# Tuning a minibinder against a PIN domain

The target was a bacterial PIN domain-containing protein.

Target sequence: MNLLLDTHALIWAANEPEKLPSAVRSAIEDPDNHIWISAVSAIEVAIKFRIGKLEGADELAKRFETVIAGFGFDQLPISVAHASLAGLLPFDHRDPFDRILIAQSQIEQYALVSNEKLFDQLGVIRFW

Starting binder: MSERERELVRELRAIYLQLGRLGSSLRAWRRSKSPEDLEVLEDSVEAMAAILRQARERARRRQ

Backbone model:
Amino acid sequence: MNLLLDTHALIWAANEPEKLPSAVRSAIEDPDNHIWISAVSAIEVAIKFRIGKLEGADELAKRFETVIAGFGFDQLPISVAHASLAGLLPFDHRDPFDRILIAQSQIEQYALVSNEKLFDQLGVIRFW
Amino acid sequence: MSERERELVRELRAIYLQLGRLGSSLRAWRRSKSPEDLEVLEDSVEAMAAILRQARERARRRQ
């Protein structure tokens, strides 16, 4: 499967993996799964670190590309198509970071790894 | 992907997840200083050792 991690799932995988369900940990470990990390997660992690809301994940914030490469995860850049769709999505969720992840999940046909049940209504296949 | 490559990817991902668990266990003990949290940290070190033992056994069998 192609799995796109939301930012919280990435932070937990790197920093507090005991907070992930066993199904998610197994899916991350499974070599048949292609694990994608959006560029939007890089900026969200960096912001959380700068404002003091990211305890214990200093390495992820400071060495983002090194950490995701260490897991064997692949980078997913944000395209103009991703950004355009994110802005146009017809729902009230205003978090631009989540809107980009939802748009990327829809366009790329990647299952979105997220504990946010509201995403089930937003045209994505959610894995948790 | 070859079976060897699949095993290595699985092992690498398991190791990186366990590094995260070691970190969270250490932070919890640093905050509490409790014997219970120290035991959790010890268990997480032993879990890493088990992952590495299994990886070494797989490498031996491929020879």

All structures here were generated by a model, and the effects on binding were predicted, not measured.

## Along the binder's first helix

The first mutant combined M1V, G20Y and R21K. The binder's M1 had grazed target P31, G20 had lain near target A14, N15 and P17, and R21 had formed a salt bridge with target E18. It scored far below the parent sequence. The model found no reliable placement, perhaps because tyrosine needed more room than glycine had left.

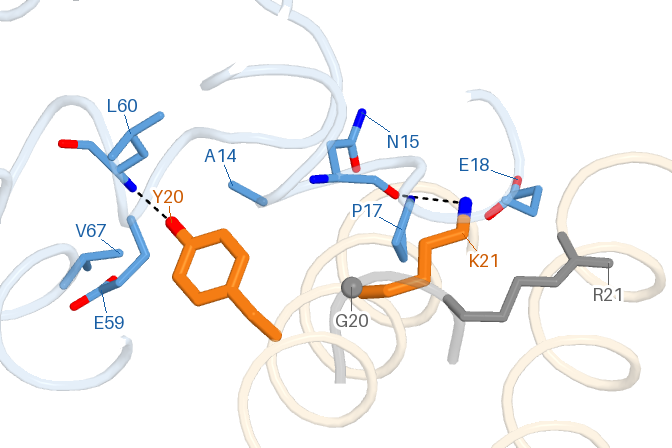
G20Y and R21K near target A14, N15, P17 and E18, with old side chains gray, new ones orange and target residues blue. Dashes in these pictures mark polar contacts in a single prediction; only those that persist from model to model count as bonds in the text.

Next came R13H, A14D and R27E. The binder's R13 had hydrogen-bonded to the target backbone at I28, D30, N33, F71 and G72. Its A14 had brushed target E29, and its R27 had bonded to target N15 and G56. Predicted binding was far worse. No clear pose emerged, plausibly because arginine's hydrogen bonds were lost and aspartate repelled target E29.

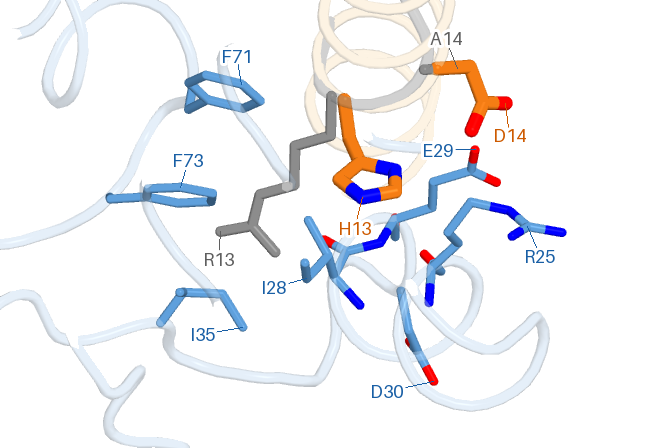
R13H and A14D overlaid on the parent's pose, near target I28, E29 and F71.

A14R and L19K replaced the alanine beside target E29 and a leucine with no lasting contact. The pair was predicted to be beneficial and entered the parent sequence. Binder R14 packed against target E29, while K19 formed a salt bridge with target E59. Either positive charge could have helped beside these acidic residues.

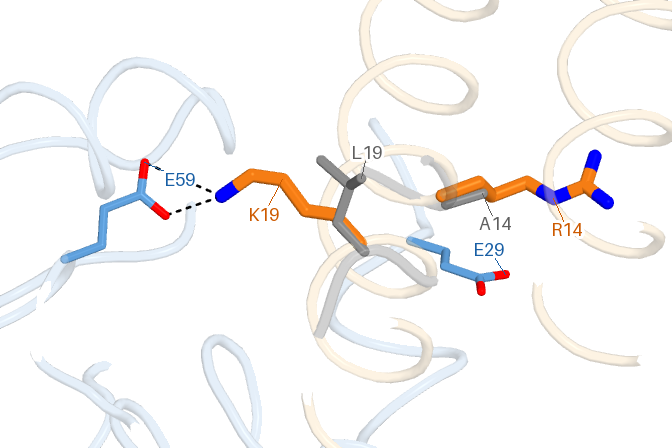
A14R and L19K with target E29 and E59.

L17D and R27Y altered a leucine nestled against target A13, I28, E29 and F71, and the arginine bonded to target N15 and G56. By the model, this mutant was far less likely to bind. It had no dependable pose, and burying a charge in a largely hydrophobic patch was one likely cost.

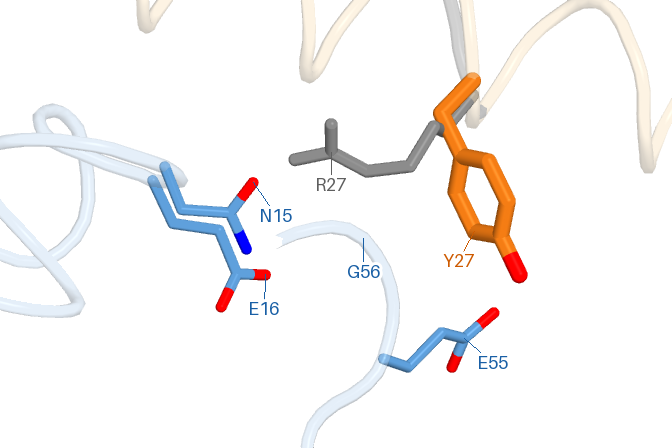
R27Y overlaid on the parent's pose, near target N15, E16 and G56.

Y16I changed a ring resting on target G70 and F71, while R31E reversed a charge paired with target E55. The result was a much poorer predicted binder. Isoleucine kept the same neighbors, but glutamate made no stable contact. The lost salt bridge, the lost ring or both may have mattered.

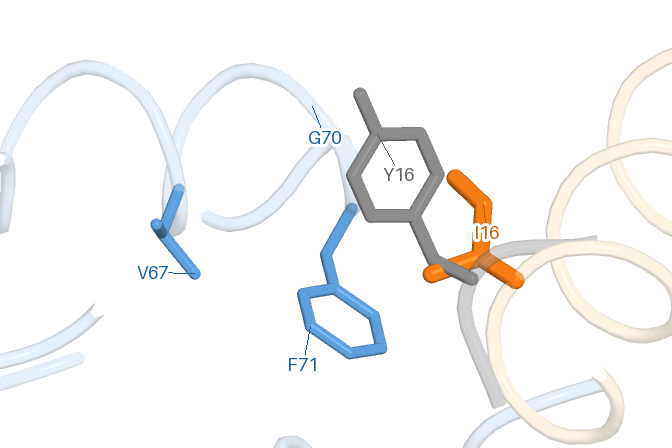
Y16I beside target V67, G70 and F71.

M1F and V9A changed residues touching target P31, and R27E replaced the partner of target N15 and G56. Together they were predicted to be strongly deleterious. Binder F1 and E27 held no contacts, A9 only grazed target P31, and S24 lost target E16 and E18. Binder R21 also came near the like charge of target R25, suggesting a disturbance along the helix.

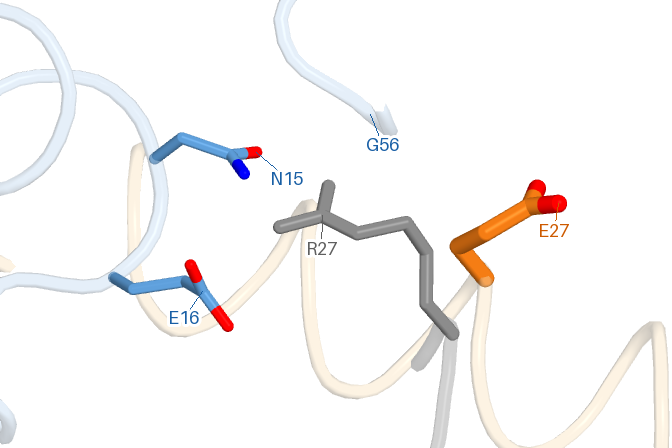
R27E near target N15, E16 and G56.

L17A shortened the leucine in the hydrophobic patch, and S24R enlarged a serine touching target E16 and E18. This mutant scored far below the parent sequence. Binder R24 gained a salt bridge with target E16, but A17 reached only target P17 and F71, and R27 lost its bond to target N15's backbone. The new charge pair apparently could not offset those losses.

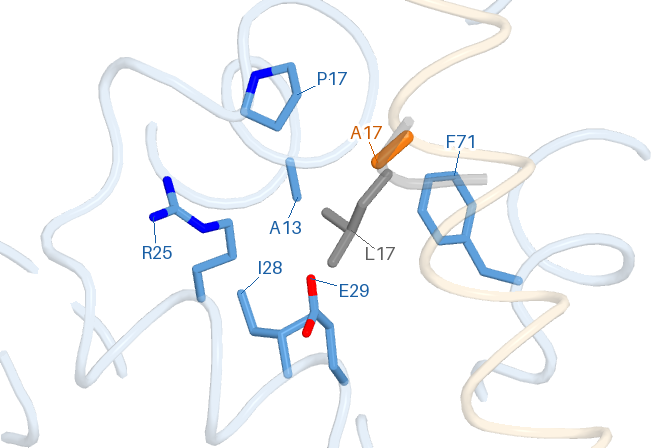
L17A among target A13, P17, I28 and F71.

## Around target residues 28–33 and 69–73

L12K replaced a leucine that skimmed target G70, while R58Q and R62Y changed second-helix residues with no lasting target contact. This mutant was predicted to bind better and became the parent sequence. Binder K12 hydrogen-bonded to the backbone of target A69, where a carbonyl near a helix end should suit lysine. Positions 58 and 62 still made no contact, so K12 was the likeliest contributor, though it was not tested alone.

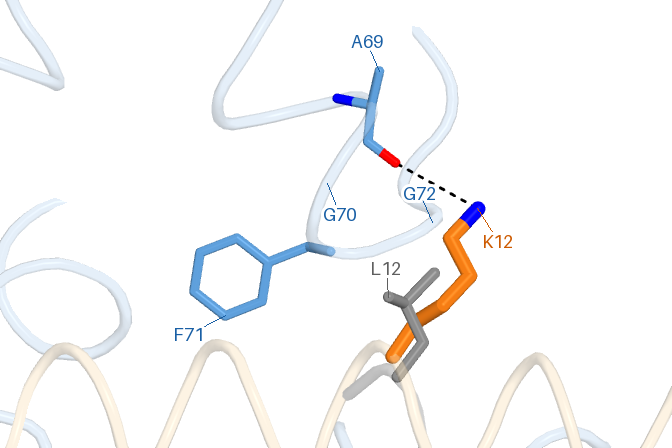
L12K beside target A69, G70, F71 and G72.

V9F, R13L and R21E changed the valine on target P31, the backbone-binding arginine and the partner of target E18. The model made binding far less likely. It gave no convincing pose, perhaps because leucine's side chain cannot donate hydrogen bonds and glutamate would repel target E18.

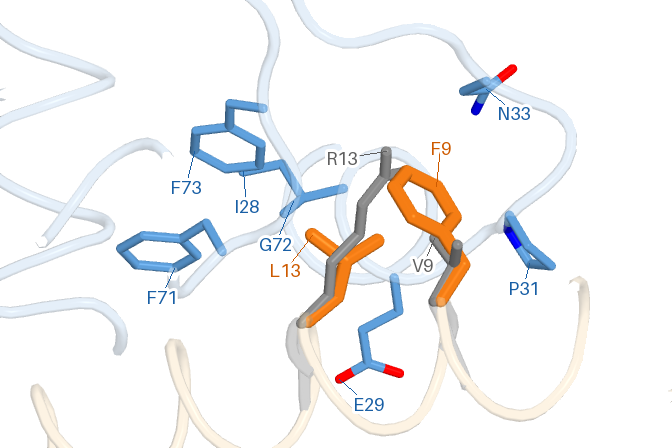
R13L and V9F overlaid on the parent's pose, near target I28, P31 and F71.

M1I and R10G altered neighbors of target P31, and G20H added a ring beside target A14, N15 and P17. Predicted binding was much worse. Binder H20 bonded to target A14's backbone and packed against target P17 and F71, but G10 made only glancing contacts and R21 lost its salt bridge with target E18. Histidine may have nudged the helix aside, or the new glycine may have destabilized it.

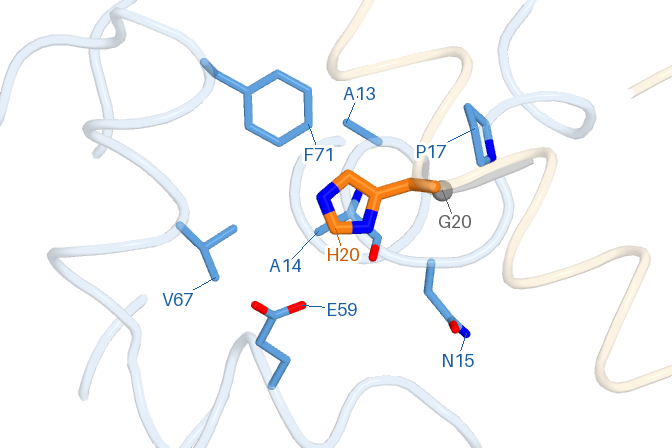
G20H near target A14, P17 and F71.

K12I and R13L put hydrocarbon side chains where the binder had bonded to the target backbone at A69 and around I28 and F71. The pair was predicted to be highly deleterious. The model could not settle on a pose, consistent with this site needing hydrogen-bond donors.

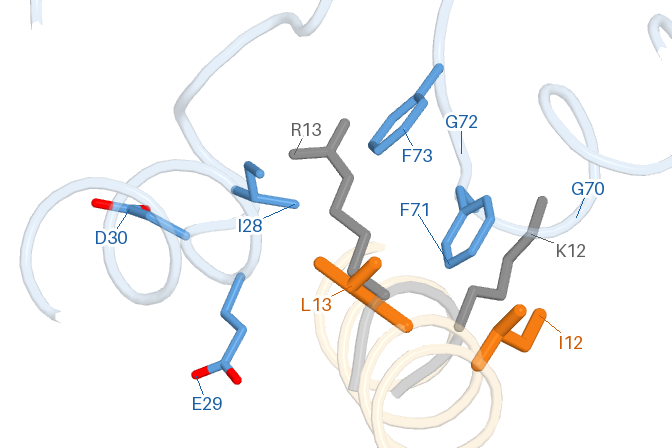
R13L and K12I near target I28, D30, G70 and F71.

R10A, R13E and G20D changed residues facing target P31, the backbone around target I28, and target A14, respectively. This mutant also scored far below the parent sequence. No reliable complex formed in the model, where glutamate would probably have faced backbone oxygens and aspartate would have had little room.

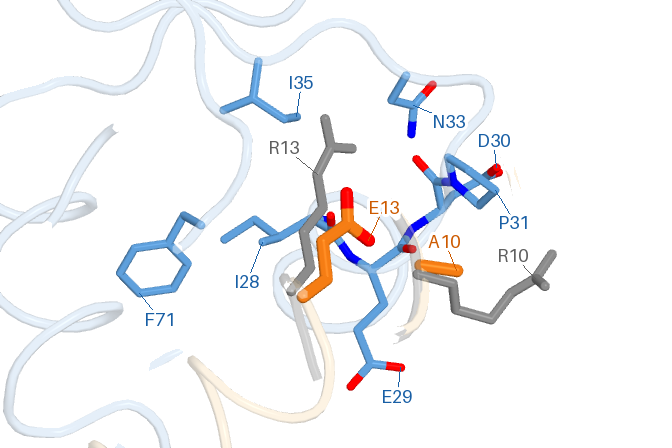
R13E and R10A overlaid on the parent's pose, near target I28, D30 and P31.

R13K kept a positive charge at the backbone-binding position, while R14M removed one beside target E29. This was a far poorer predicted binder. Binder M14 still packed against target E29, and R10 gained a salt bridge to it, but K13 hydrogen-bonded only to target I28. Lysine's amine probably could not span the site as arginine's broad guanidinium group had.

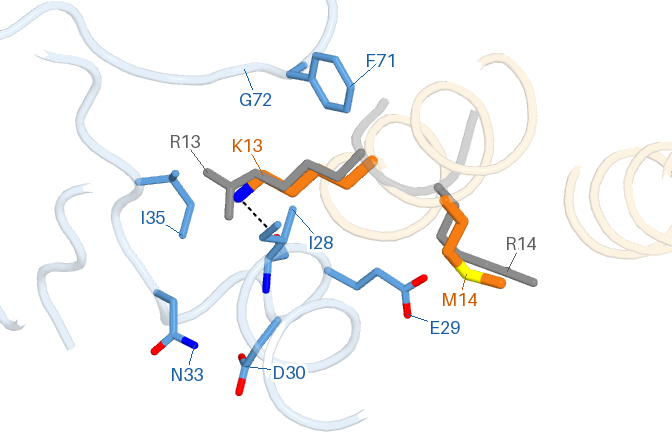
R13K and R14M near target I28, E29, N33 and F71.

R13K was then paired with R10T, which replaced the arginine lying on target P31. The mutant was predicted to bind worse than the parent sequence. Binder K13 again hydrogen-bonded only to target I28, though it also packed against target F71, G72 and F73. Target E29 gained a backbone bond from binder T10 and a salt bridge from R14, which may have softened the loss.

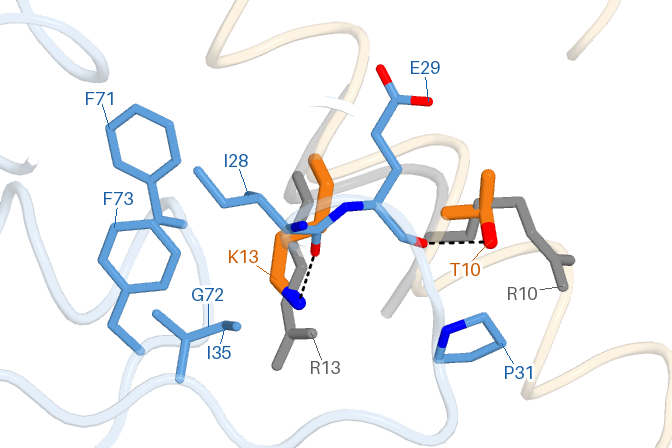
R13K and R10T near target I28, E29, P31 and F71.

## Across the face, from target P31 to N15

M1F and V9I changed the residues beside target P31, and R27Q replaced the arginine that bonded to target N15 and lay against G56. The combination scored far below the parent sequence. Contact with target P31 survived, but binder Q27 had no lasting partner and R21 lost target E18. Glutamine may have lacked the necessary reach or charge.

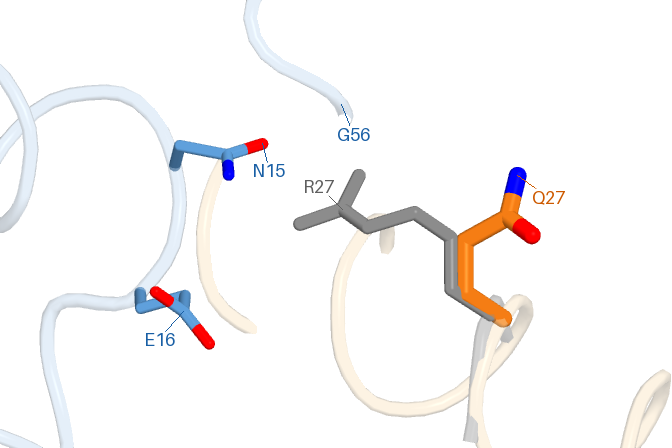
R27Q near target N15, E16 and G56.

K12R and R13I changed the donors to the target backbone around A69 and I28, while Y16F removed the hydroxyl from the ring on target G70 and F71. By the model, binding was much less likely. No trustworthy pose remained, and R13I, the least conservative mutation, was the main suspect.

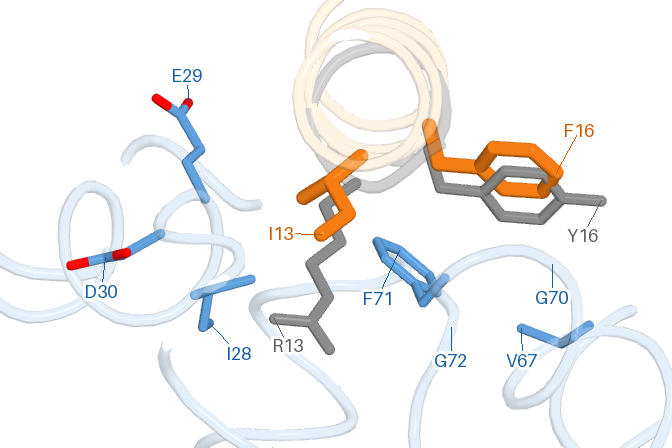
R13I and Y16F near target I28, D30, G70 and F71.

Y16K, L17V and R27Y replaced the tyrosine and leucine against target F71, along with the arginine at target N15. They were predicted to be strongly deleterious. With no clear pose, contacts could not explain the result, though poorer packing around target F71 was plausible.

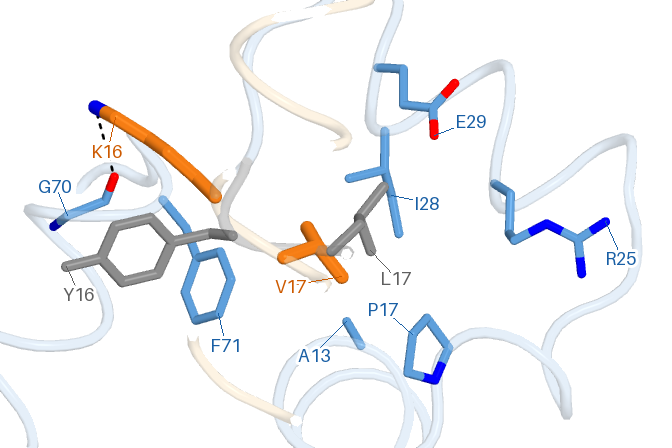
L17V and Y16K near target A13, I28, G70 and F71.

## The whole interface

The best design carried L12K, A14R, L19K, R58Q and R62Y, and was predicted to bind far better than the starting binder, with a confidently modelled interface.

Final sequence: MSERERELVREKRRIYLQKGRLGSSLRAWRRSKSPEDLEVLEDSVEAMAAILRQAREQARRYQ

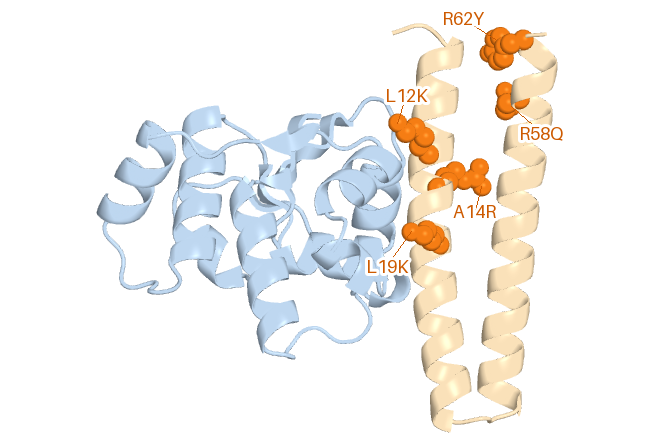
The final complex, with the target pale blue, the binder pale orange and mutated side chains as orange spheres.

The predictions favor a helix with positively charged hydrogen-bond donors around a small hydrophobic center. Binder R13 appears central, bonding to the target backbone around I28 and F71. Every mutant that replaced it scored below its parent, even with lysine, although each carried other mutations. Beside it, the model favors an aromatic Y16 and a full-sized hydrophobic L17 against target F71, with glycine at the close approach of position 20.

Farther along, the favored binder keeps R21 and a small polar S24 at target E18, and R27 at target N15. Toward its other end, R6, V9 and R10 cover target P31, with R6 also pairing with target D32. The predicted gains came with added positive residues: K12 toward target A69, R14 toward target E29 and K19 toward target E59. The predictions argue against acidic residues on this face of the binder, bulk at position 20, a smaller side chain at 17, and giving up the arginine at 13 or 27.